# An antibody against a PepSY-like protein, one replacement at a time

Let's begin with an aspartate. It is the very last residue of our target, a putative beta-lactamase-inhibitor-like PepSY-like domain-containing protein from Flavobacterium, and it gives an acidic tip to a site built from strands, loops and a stretch of helix.

Here is the target: MTTKFGLQKTLLLGVASILSFACTAQKTTITLAELPAAAQSFVKANFPNQATSYIIKDKDFTETEYELKFTGGAEVEFDEKGNWKEVDANRSTMPATVLPKAIADYNAAHYKGLLVEKIEKKHWGYKLEFTNDLELEFDNSGKFLRIDD

And here is our starting antibody Fv: VH: EVQLQESGPSLVKPSQTLSLTCSVTGDSITSGFRSWIRKFPGNKLEYMGYILGRSYTYYHPSLKSRISITRDTSKNQYYLQLNSVTTEDTATYYCARLLKNYWGQGTSVTVSS VL: DIVLTQSPATLSVTPGDSVSLSCRASQSINEVLHWYQQKSHESPRLLIKYATTLESGIPSRFSGSGSGTDFTLSINSVETEDFGMYFCQQLFLQPFTFGGGTKLEIK

A model of the two together, with the target as the first chain:
């Protein structure tokens, strides 16, 4: 009867170790051809003359994301399906084609001469940052919602 | 604690240039809409313009030919110049960062001979 | 420029009354309208952001409503500290114009 307790303790330790490993995030380097088709199309349309520096597939237990860095400094984050979530120009120029038309039109009419540093796609709409830390928010249709600084 | 304080003359003669200083503590003027607003006799508010970042400025169209807003980041100050003033420029002048609700106390300026 | 028309120009009330102040825009400004209070010898004080959002530290007796061209500031049960000037401002289109103001005064 004493041998049954030793085996049960060993099994419990093994199960706990497996669960701990399953919670670990994973990052792997991939090629452009390994991005989802939508992400490849986005790169071709908006960054046609830029070489990639690296592409990271970032998987955790809630989602998979893709991070692309161009040699010019710009960065793009994509969701699991290859739809862009964030474009950060960093030290480069934001391609005009990245901005939805309604947003580009609003900026041209109201904030001419400001340079867009970053655009994020949110579930509620879009958030823009200019190089001087001005922030604008738009809804999913590109309607201006608010300004922050 | 953020503080904005206007300084400059309280009396200016017609045709002269009005020059005001906004001194800012607790907040860097390199960020935000660094605005000038004035309140006329009769409690009318006018948004005069702003400087944003290093050199981006916007001026109310009615003032565009006579207004200049500049800054000095080493002193954390920004400035209003209003050329060719008339008695219609008599007002209380405020500096502000509107989106953060930071306002100076205001300075009264009278344009009179 | 976008013109904001505030009405009434003057509103005389007794403490405890509830009031509504109107701001009408010359064109749609979505919800991009702020409300300010200015008491005698003080700087303007932000009350409401984006038509409806109460600023931190502002009493809940203040509320805002409206969108497009018609906006309302409501004060439920006016208190003695509420007397003064009230301004609306739009931040939709530069220049960021103010309304002409409503004076809230004691009856």
């Amino acid at each position: 009867m004493t041998t049954k307790f030793g085996l049960q303790k060993t099994l419990l330790l093994g199960v706990a170790s497996i669960l701990s490993f399953a919670c670990t995030a994973q990052k792997t380097t991939i090629t452009l051809a390994e991005l989802p088709a939508a992400a490849q199309s986005f790169v071709k349309a908006n960054f046609p003359n830029q070489a990639t520096s690296y592409i990271i597939k970032d998987k955790d237990f809630t989602e998979t994301e893709y991070e692309l860095k161009f040699t010019g400094g710009a960065e793009v984050e994509f969701d699991e399906k290859g739809n862009w979530k964030e474009v950060d120009a960093n030290r480069s120029t934001m391609p005009a084609t990245v901005l939805p038309k309604a947003i580009a039109d609003y900026n041209a009419a109201h904030y001419k001469g400001l340079l867009v540093e970053k655009i994020e796609k949110k579930h509620w709409g879009y958030k823009l940052e200019f190089t001087n830390d001005l922030e604008l928010e738009f809804d999913n249709s590109g309607k201006f919602l608010r300004i922050d600084d | 604690e953020v503080q904005l304080q206007e300084s400059g003359p309280s009396l200016v003669k017609p045709s002269q240039t009005l020059s005001l200083t906004c001194s800012v503590t607790g907040d860097s003027i390199t960020s935000g809409f660094r605005s000038w607003i004035r309140k006329f006799p009769g409690n009318k508010l006018e948004y005069m313009g702003y400087i944003l970042g290093r050199s981006y400025t916007y001026y109310h169209p009615s003032l565009k030919s006579r207004i200049s807003i500049t800054r000095d980041t080493s002193k954390n100050q920004y400035y209003l110049q209003l050329n060719s003033v008339t008695t219609e420029d008599t007002a209380t002048y405020y500096c502000a960062r509107l989106l953060k609700n930071y306002w100076g106390q205001g300075t009264s300026v009278t344009v009179s001979s | 420029d976008i013109v904001l028309t505030q009405s009434p120009a003057t509103l005389s009330v007794t403490p405890g009354d509830s009031v509504s102040l109107s701001c009408r825009a010359s064109q749609s400004i979505n919800e991009v309208l702020h409300w300010y209070q200015q008491k005698s010898h003080e700087s303007p004080r932000l009350l409401i952001k984006y038509a409806t959002t109460l600023e931190s530290g502002i009493p809940s007796r203040f509320s805002g409503s409206g969108s497009g061209t018609d906006f309302t500031l409501s004060i439920n049960s006016v208190e003695t500290e509420d007397f003064g000037m009230y301004f609306c401002q739009q931040l939709f289109l530069q220049p960021f114009t103010f309304g002409g103001g409503t004076k809230l005064e004691i009856k």

Numbering is sequential along each chain. Antibody residues are labelled heavy or light, and all others belong to the target. Every structure, and every verdict on whether binding rises, falls or holds, is computed rather than measured.

At the start, heavy Arg97 and heavy Lys100 form salt bridges with the target's Asp149 and Asp148, respectively. Heavy Phe33 and heavy Leu99 lie against nearby Ile147, while the light chain follows the segment from Lys143 to Ile147 and reaches the helical residues Tyr106 and His110. Each design makes one replacement in the best sequence so far, which we call the parent.

## 1. Light Glu31Asn

We start with light Glu31Asn in CDR-L1, and computed binding goes down sharply. The glutamate forms a salt bridge with target Lys143, whereas the variant cannot be placed reliably on the target. Asparagine is both neutral and shorter, so this design alone cannot tell us whether charge, reach or loop shape matters. We keep the parent.

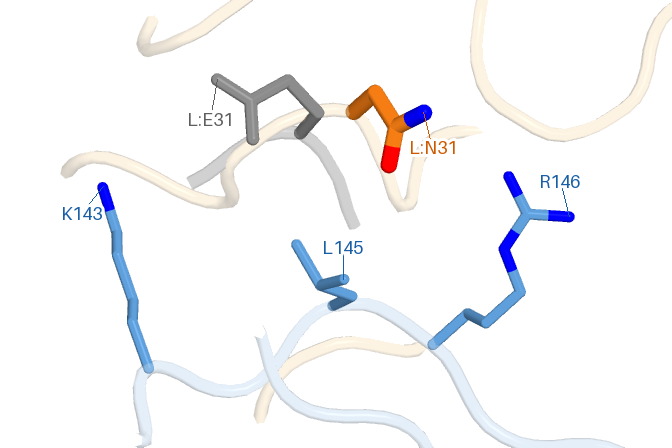
Light Glu31Asn, with the old side chain in gray, the new one in orange, and target Lys143, Leu145 and Arg146 in blue. Here and below, any dashes link polar atoms that lie close in one sampled model; a bond that most other predictions lack is treated as absent in the text.

## 2. Heavy Phe33Asn

With heavy Phe33Asn in CDR-H1, the modelled interface deteriorates severely. Phenylalanine rests against target Leu134 and Ile147, and its backbone hydrogen-bonds to Asp149. The variant gives no trustworthy complex to inspect, but a small polar amide is probably a poor cover for those hydrophobic strand residues. The parent stands.

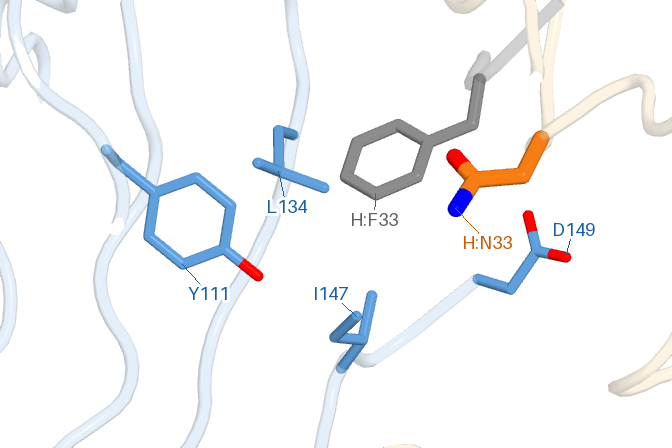
Heavy Phe33Asn beside target Tyr111, Leu134, Ile147 and Asp149.

## 3. Light Tyr50Trp

Light Tyr50Trp, in CDR-L2, leaves computed binding about the same. Tyrosine lies along target Arg146 and hydrogen-bonds to the backbone of Ile147. Tryptophan presses against both residues but gives up that bond. Elsewhere, CDR-L3 gains packing on His110 and Ile147, while the heavy chain loses hydrogen bonds to Asp149. These changes may cancel, and we stay with tyrosine.

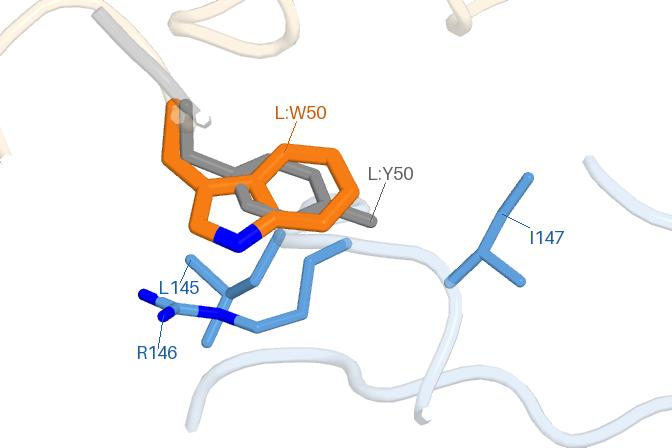
Light Tyr50Trp with target Leu145, Arg146 and Ile147.

## 4. Heavy Tyr56Asp

In CDR-H2, heavy Tyr56Asp is expected to reduce affinity. Tyrosine reaches a target loop, leaning on Leu114 and hydrogen-bonding to the backbone of Lys112. Aspartate does neither and merely grazes Asn132. It seems to lack the ring's combination of reach and packing surface, so we leave it behind.

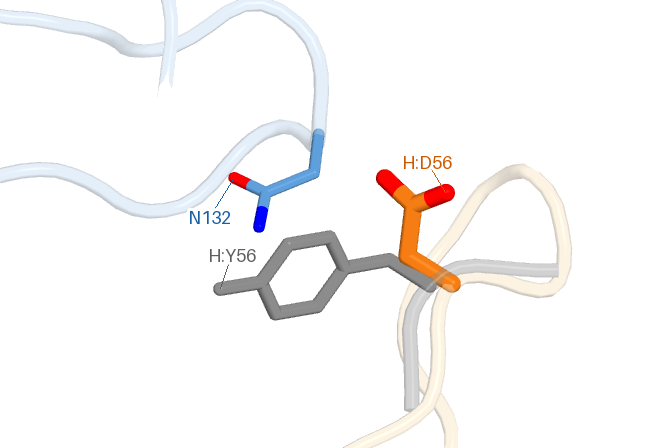
Heavy Tyr56Asp near target Asn132, with the old binder laid onto the new pose.

## 5. Light Glu31Gln

Now take light Glu31Gln, where computed binding is essentially unchanged. The salt bridge to target Lys143 disappears, and glutamine finds no lasting partner. The heavy chain also loses its contact with Asn132 and hydrogen bonds to Asp149.

Think back to asparagine. Both amides remove the charge, yet only the shorter one is costly. The salt bridge therefore looks dispensable, and side-chain length or loop conformation may matter more. The parent keeps its glutamate.

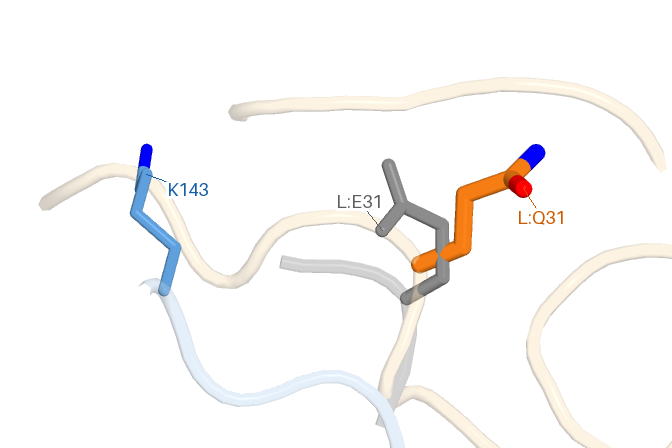
Light Glu31Gln and target Lys143.

## 6. Heavy Leu99Asp

Heavy Leu99Asp, in CDR-H3, is expected to reduce affinity greatly. Leucine nestles against the end of the target, touching Ile147, Asp148 and Asp149. No dependable pose emerges with aspartate. A likely reason is that it removes nonpolar surface and brings a negative charge up to an already acidic patch. Leucine stays.

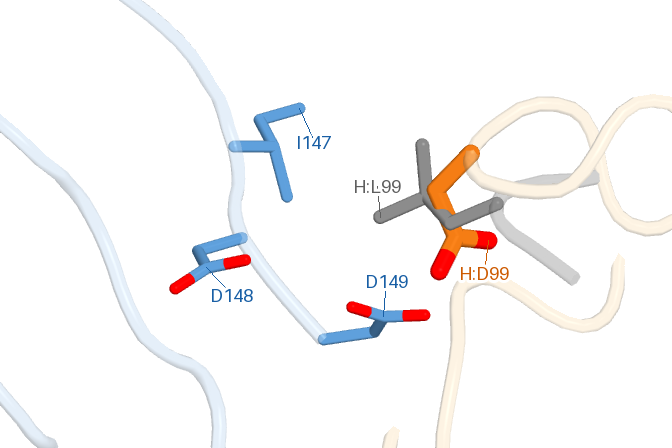
Heavy Leu99Asp next to target Ile147, Asp148 and Asp149.

## 7. Light Phe96Leu

Moving to CDR-L3, we make light Phe96Leu, and the modelled interface deteriorates. Phenylalanine only brushes target Tyr111, and leucine only brushes His110. Light Gln94 gains packing on His110, but the heavy chain lets go of Asn132 and loses hydrogen bonds to Asp149. Perhaps bulk here supports the neighboring loops, since this position usually lies where the heavy and light chains meet. We return to the parent.

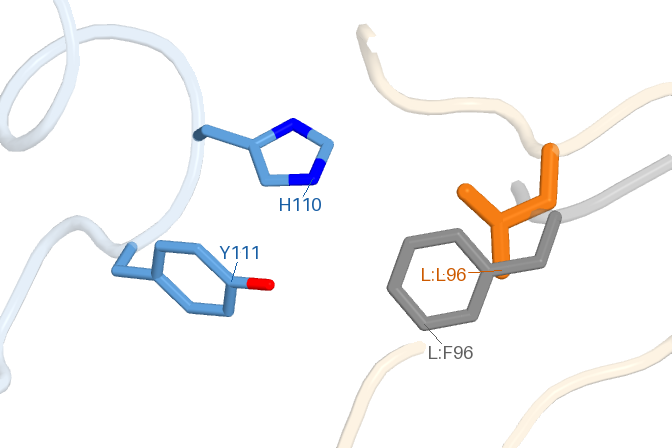
Light Phe96Leu with target His110 and Tyr111.

## 8. Light Phe96Trp

At the same position we make light Phe96Trp, and the modelled interface improves. Tryptophan keeps the faint contact with target Tyr111 and adds an equally faint one with Ile147, which hardly explains the gain. Still, the outcomes follow size, from leucine through phenylalanine to tryptophan, suggesting a space that a larger ring fills better. This design becomes the parent.

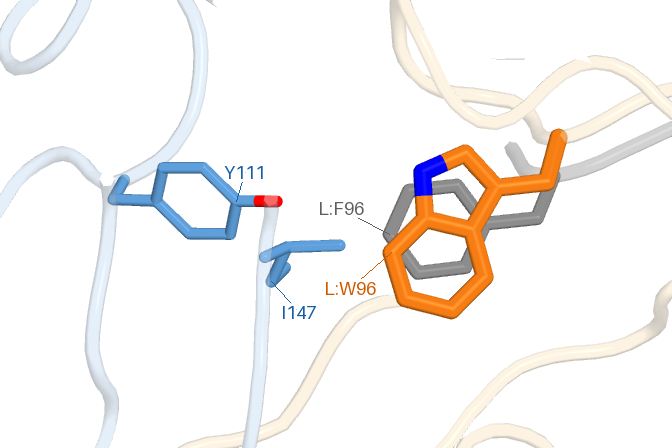
Light Phe96Trp with target Tyr111 and Ile147.

## 9. Light Gln94Lys

Nearby in CDR-L3, light Gln94Lys is expected to enhance affinity. Glutamine hydrogen-bonds to the backbone of target His110. Lysine does too, but it also bonds to His110 through its own backbone and lies against both His110 and Tyr111. Some heavy-chain packing on Asn132 and Asp149 is lost.

Notice that no salt bridge appears. The benefit plausibly comes from lysine's long aliphatic stem fitting against the end of the helix. We carry it forward with light Trp96.

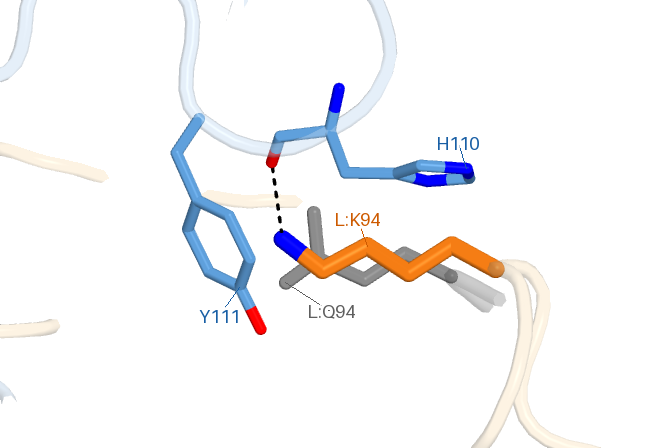
Light Gln94Lys beside target His110 and Tyr111.

## 10. Heavy Tyr56Arg

With heavy Tyr56Arg, computed binding goes down steeply. In the current parent, tyrosine touches target Tyr111, Lys112 and Leu114 and retains its hydrogen bond to the Lys112 backbone. The arginine variant has no convincing docked arrangement. Its charge may be unwelcome near Lys112, but since aspartate also does poorly, the simpler inference is that this loop prefers a neutral aromatic partner. We keep tyrosine.

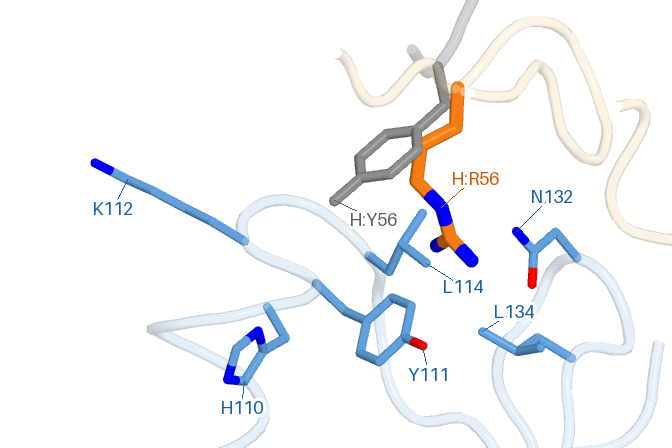
Heavy Tyr56Arg laid onto the earlier design's pose, among target His110, Tyr111, Lys112, Leu114, Asn132 and Leu134.

## 11. Light Phe92Leu

Light Phe92Leu, in CDR-L3, is expected to leave affinity roughly where it is. Either residue packs against target Phe144 and uses its backbone to hydrogen-bond with Tyr106. Heavy Arg97 gains packing on Asp149, while light Leu93 loses it on Tyr106. A hydrophobic side chain without a ring apparently suffices, but with no clear gain, the parent remains.

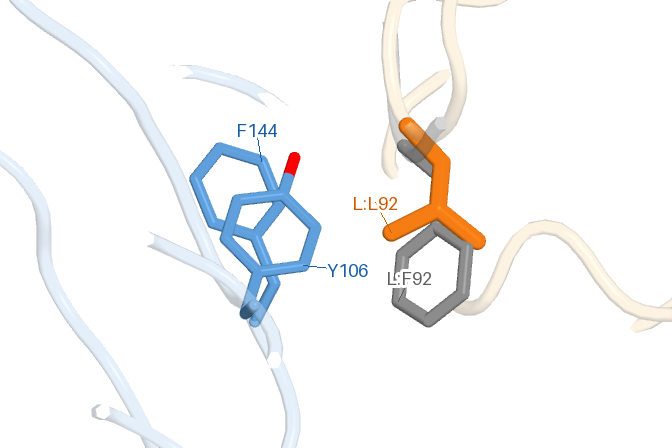
Light Phe92Leu with target Tyr106 and Phe144.

## 12. Heavy Phe33Met

Back in CDR-H1, we try heavy Phe33Met, and computed binding goes up. In this parent, phenylalanine contacts target Tyr111, Leu134 and Ile147 but lacks its original backbone hydrogen bond to Asp149. Methionine keeps only the Leu134 packing, yet that bond returns, and heavy Leu52 again meets Asn132.

A flexible side chain may let the heavy chain settle more comfortably while supplying the hydrophobic character that asparagine lacks. This is our new parent.

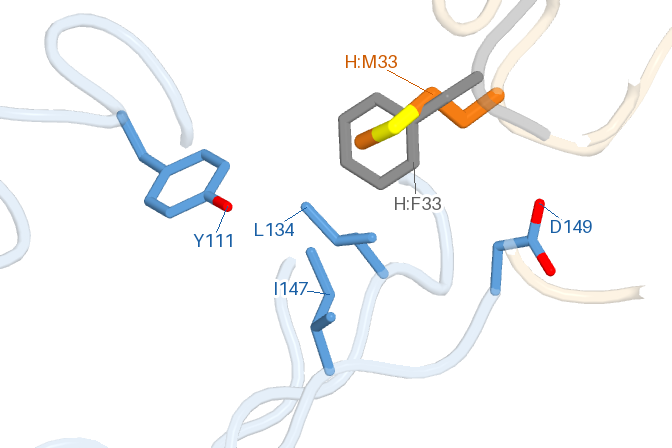
Heavy Phe33Met beside target Tyr111, Leu134, Ile147 and Asp149.

## 13. Light Tyr50Asp

On making light Tyr50Asp, we see the modelled interface deteriorate badly. Aspartate still touches target Arg146 and even forms a salt bridge with it. However, the hydrogen bond to the Ile147 backbone goes, as does packing of heavy Met33 on Leu134, heavy Tyr56 on Tyr111 and light Leu93 on Tyr106. A charge pair seems a poor substitute for a broad ring that may help seat the whole antibody. We discard the replacement.

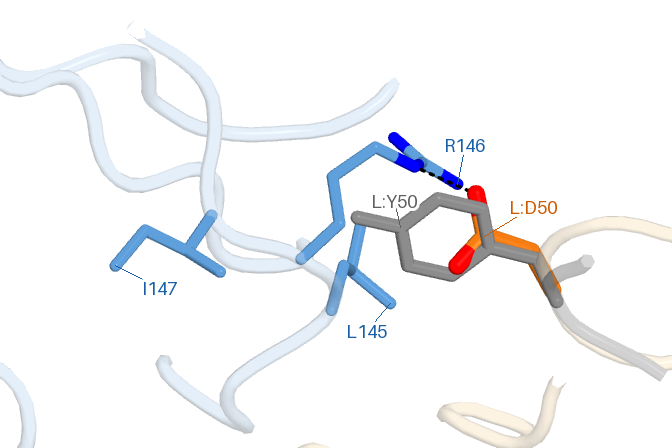
Light Tyr50Asp alongside target Leu145, Arg146 and Ile147.

## 14. Light Asn30Thr

After light Asn30Thr, in CDR-L1, computed binding holds about level. Both side chains hydrogen-bond to the backbone of target Phe144, and threonine adds contact with Lys143 to no evident benefit. Either small polar residue appears able to do the job, and asparagine stays in the parent.

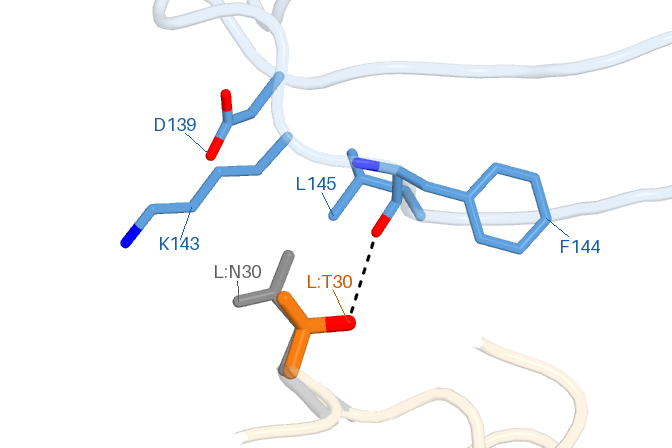
Light Asn30Thr near target Asp139, Lys143, Phe144 and Leu145.

## 15. Light Tyr50Gly

Light Tyr50Gly is expected to reduce affinity. Without a side chain, this position loses its hold on target Arg146 and Ile147. CDR-L3 loosens too: light Leu93 leaves Tyr106, and light Lys94 loses its packing on His110 and the bond from its own backbone. Of the replacements here, only tryptophan matches tyrosine, which points to aromatic surface as the useful feature. The parent is unchanged.

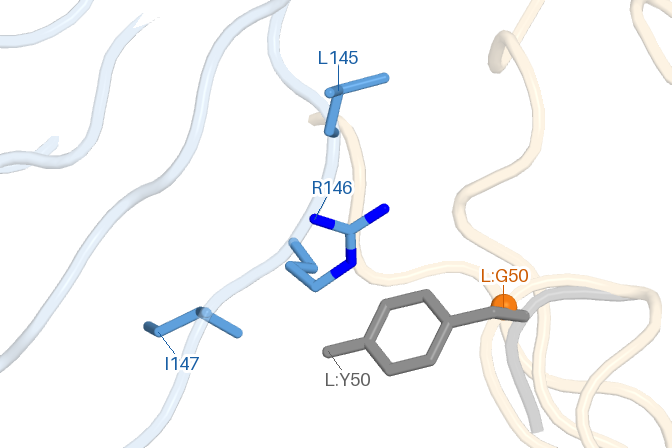
Light Tyr50Gly with target Leu145, Arg146 and Ile147.

## What this target wants

The best design overall is number 12, which combines light Phe96Trp, light Gln94Lys and heavy Phe33Met. Its computed binding is far better than that of the starting antibody, and its interface is predicted with confidence.

Here is its sequence: VH: EVQLQESGPSLVKPSQTLSLTCSVTGDSITSGMRSWIRKFPGNKLEYMGYILGRSYTYYHPSLKSRISITRDTSKNQYYLQLNSVTTEDTATYYCARLLKNYWGQGTSVTVSS VL: DIVLTQSPATLSVTPGDSVSLSCRASQSINEVLHWYQQKSHESPRLLIKYATTLESGIPSRFSGSGSGTDFTLSINSVETEDFGMYFCQQLFLKPWTFGGGTKLEIK

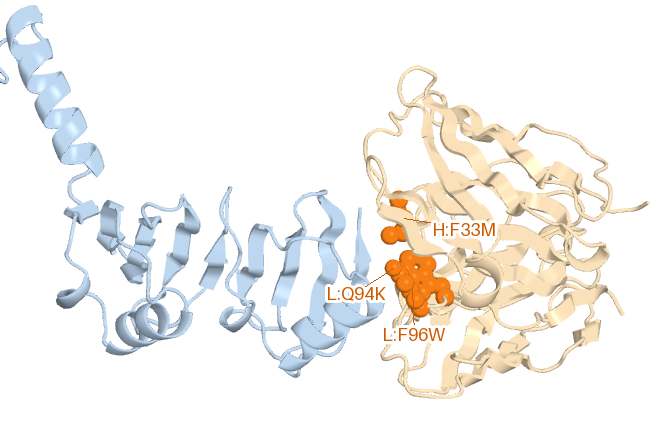
The whole final complex, with the target in pale blue, the binder in pale orange and the side chains that differ from the start as orange spheres.

So what do the predictions favor? At the acidic tip where we began, they favor nonpolar heavy Leu99, flanked by the salt bridges of heavy Arg97 and heavy Lys100, although no design tests those charges. Against target Leu134, heavy position 33 does best with a flexible hydrophobic side chain.

They also favor aromatic rings: heavy Tyr56 on the loop from Tyr111 to Leu114, tyrosine or tryptophan at light position 50 over Arg146, and light Trp96, which rests on Ile147 in the final model. Beside His110 and Tyr111, they prefer light Lys94, which both packs and hydrogen-bonds.

There is latitude elsewhere in the light chain, with phenylalanine or leucine at position 92, asparagine or threonine at 30, and glutamate or glutamine at 31.

The predictions argue against asparagine at light 31 or heavy 33, against smaller side chains at light 50 or light 96, and against a carboxylate facing the target's terminal aspartates. They also disfavor trading heavy Tyr56 or light Tyr50 for a charged residue, even when the trade offers a salt bridge.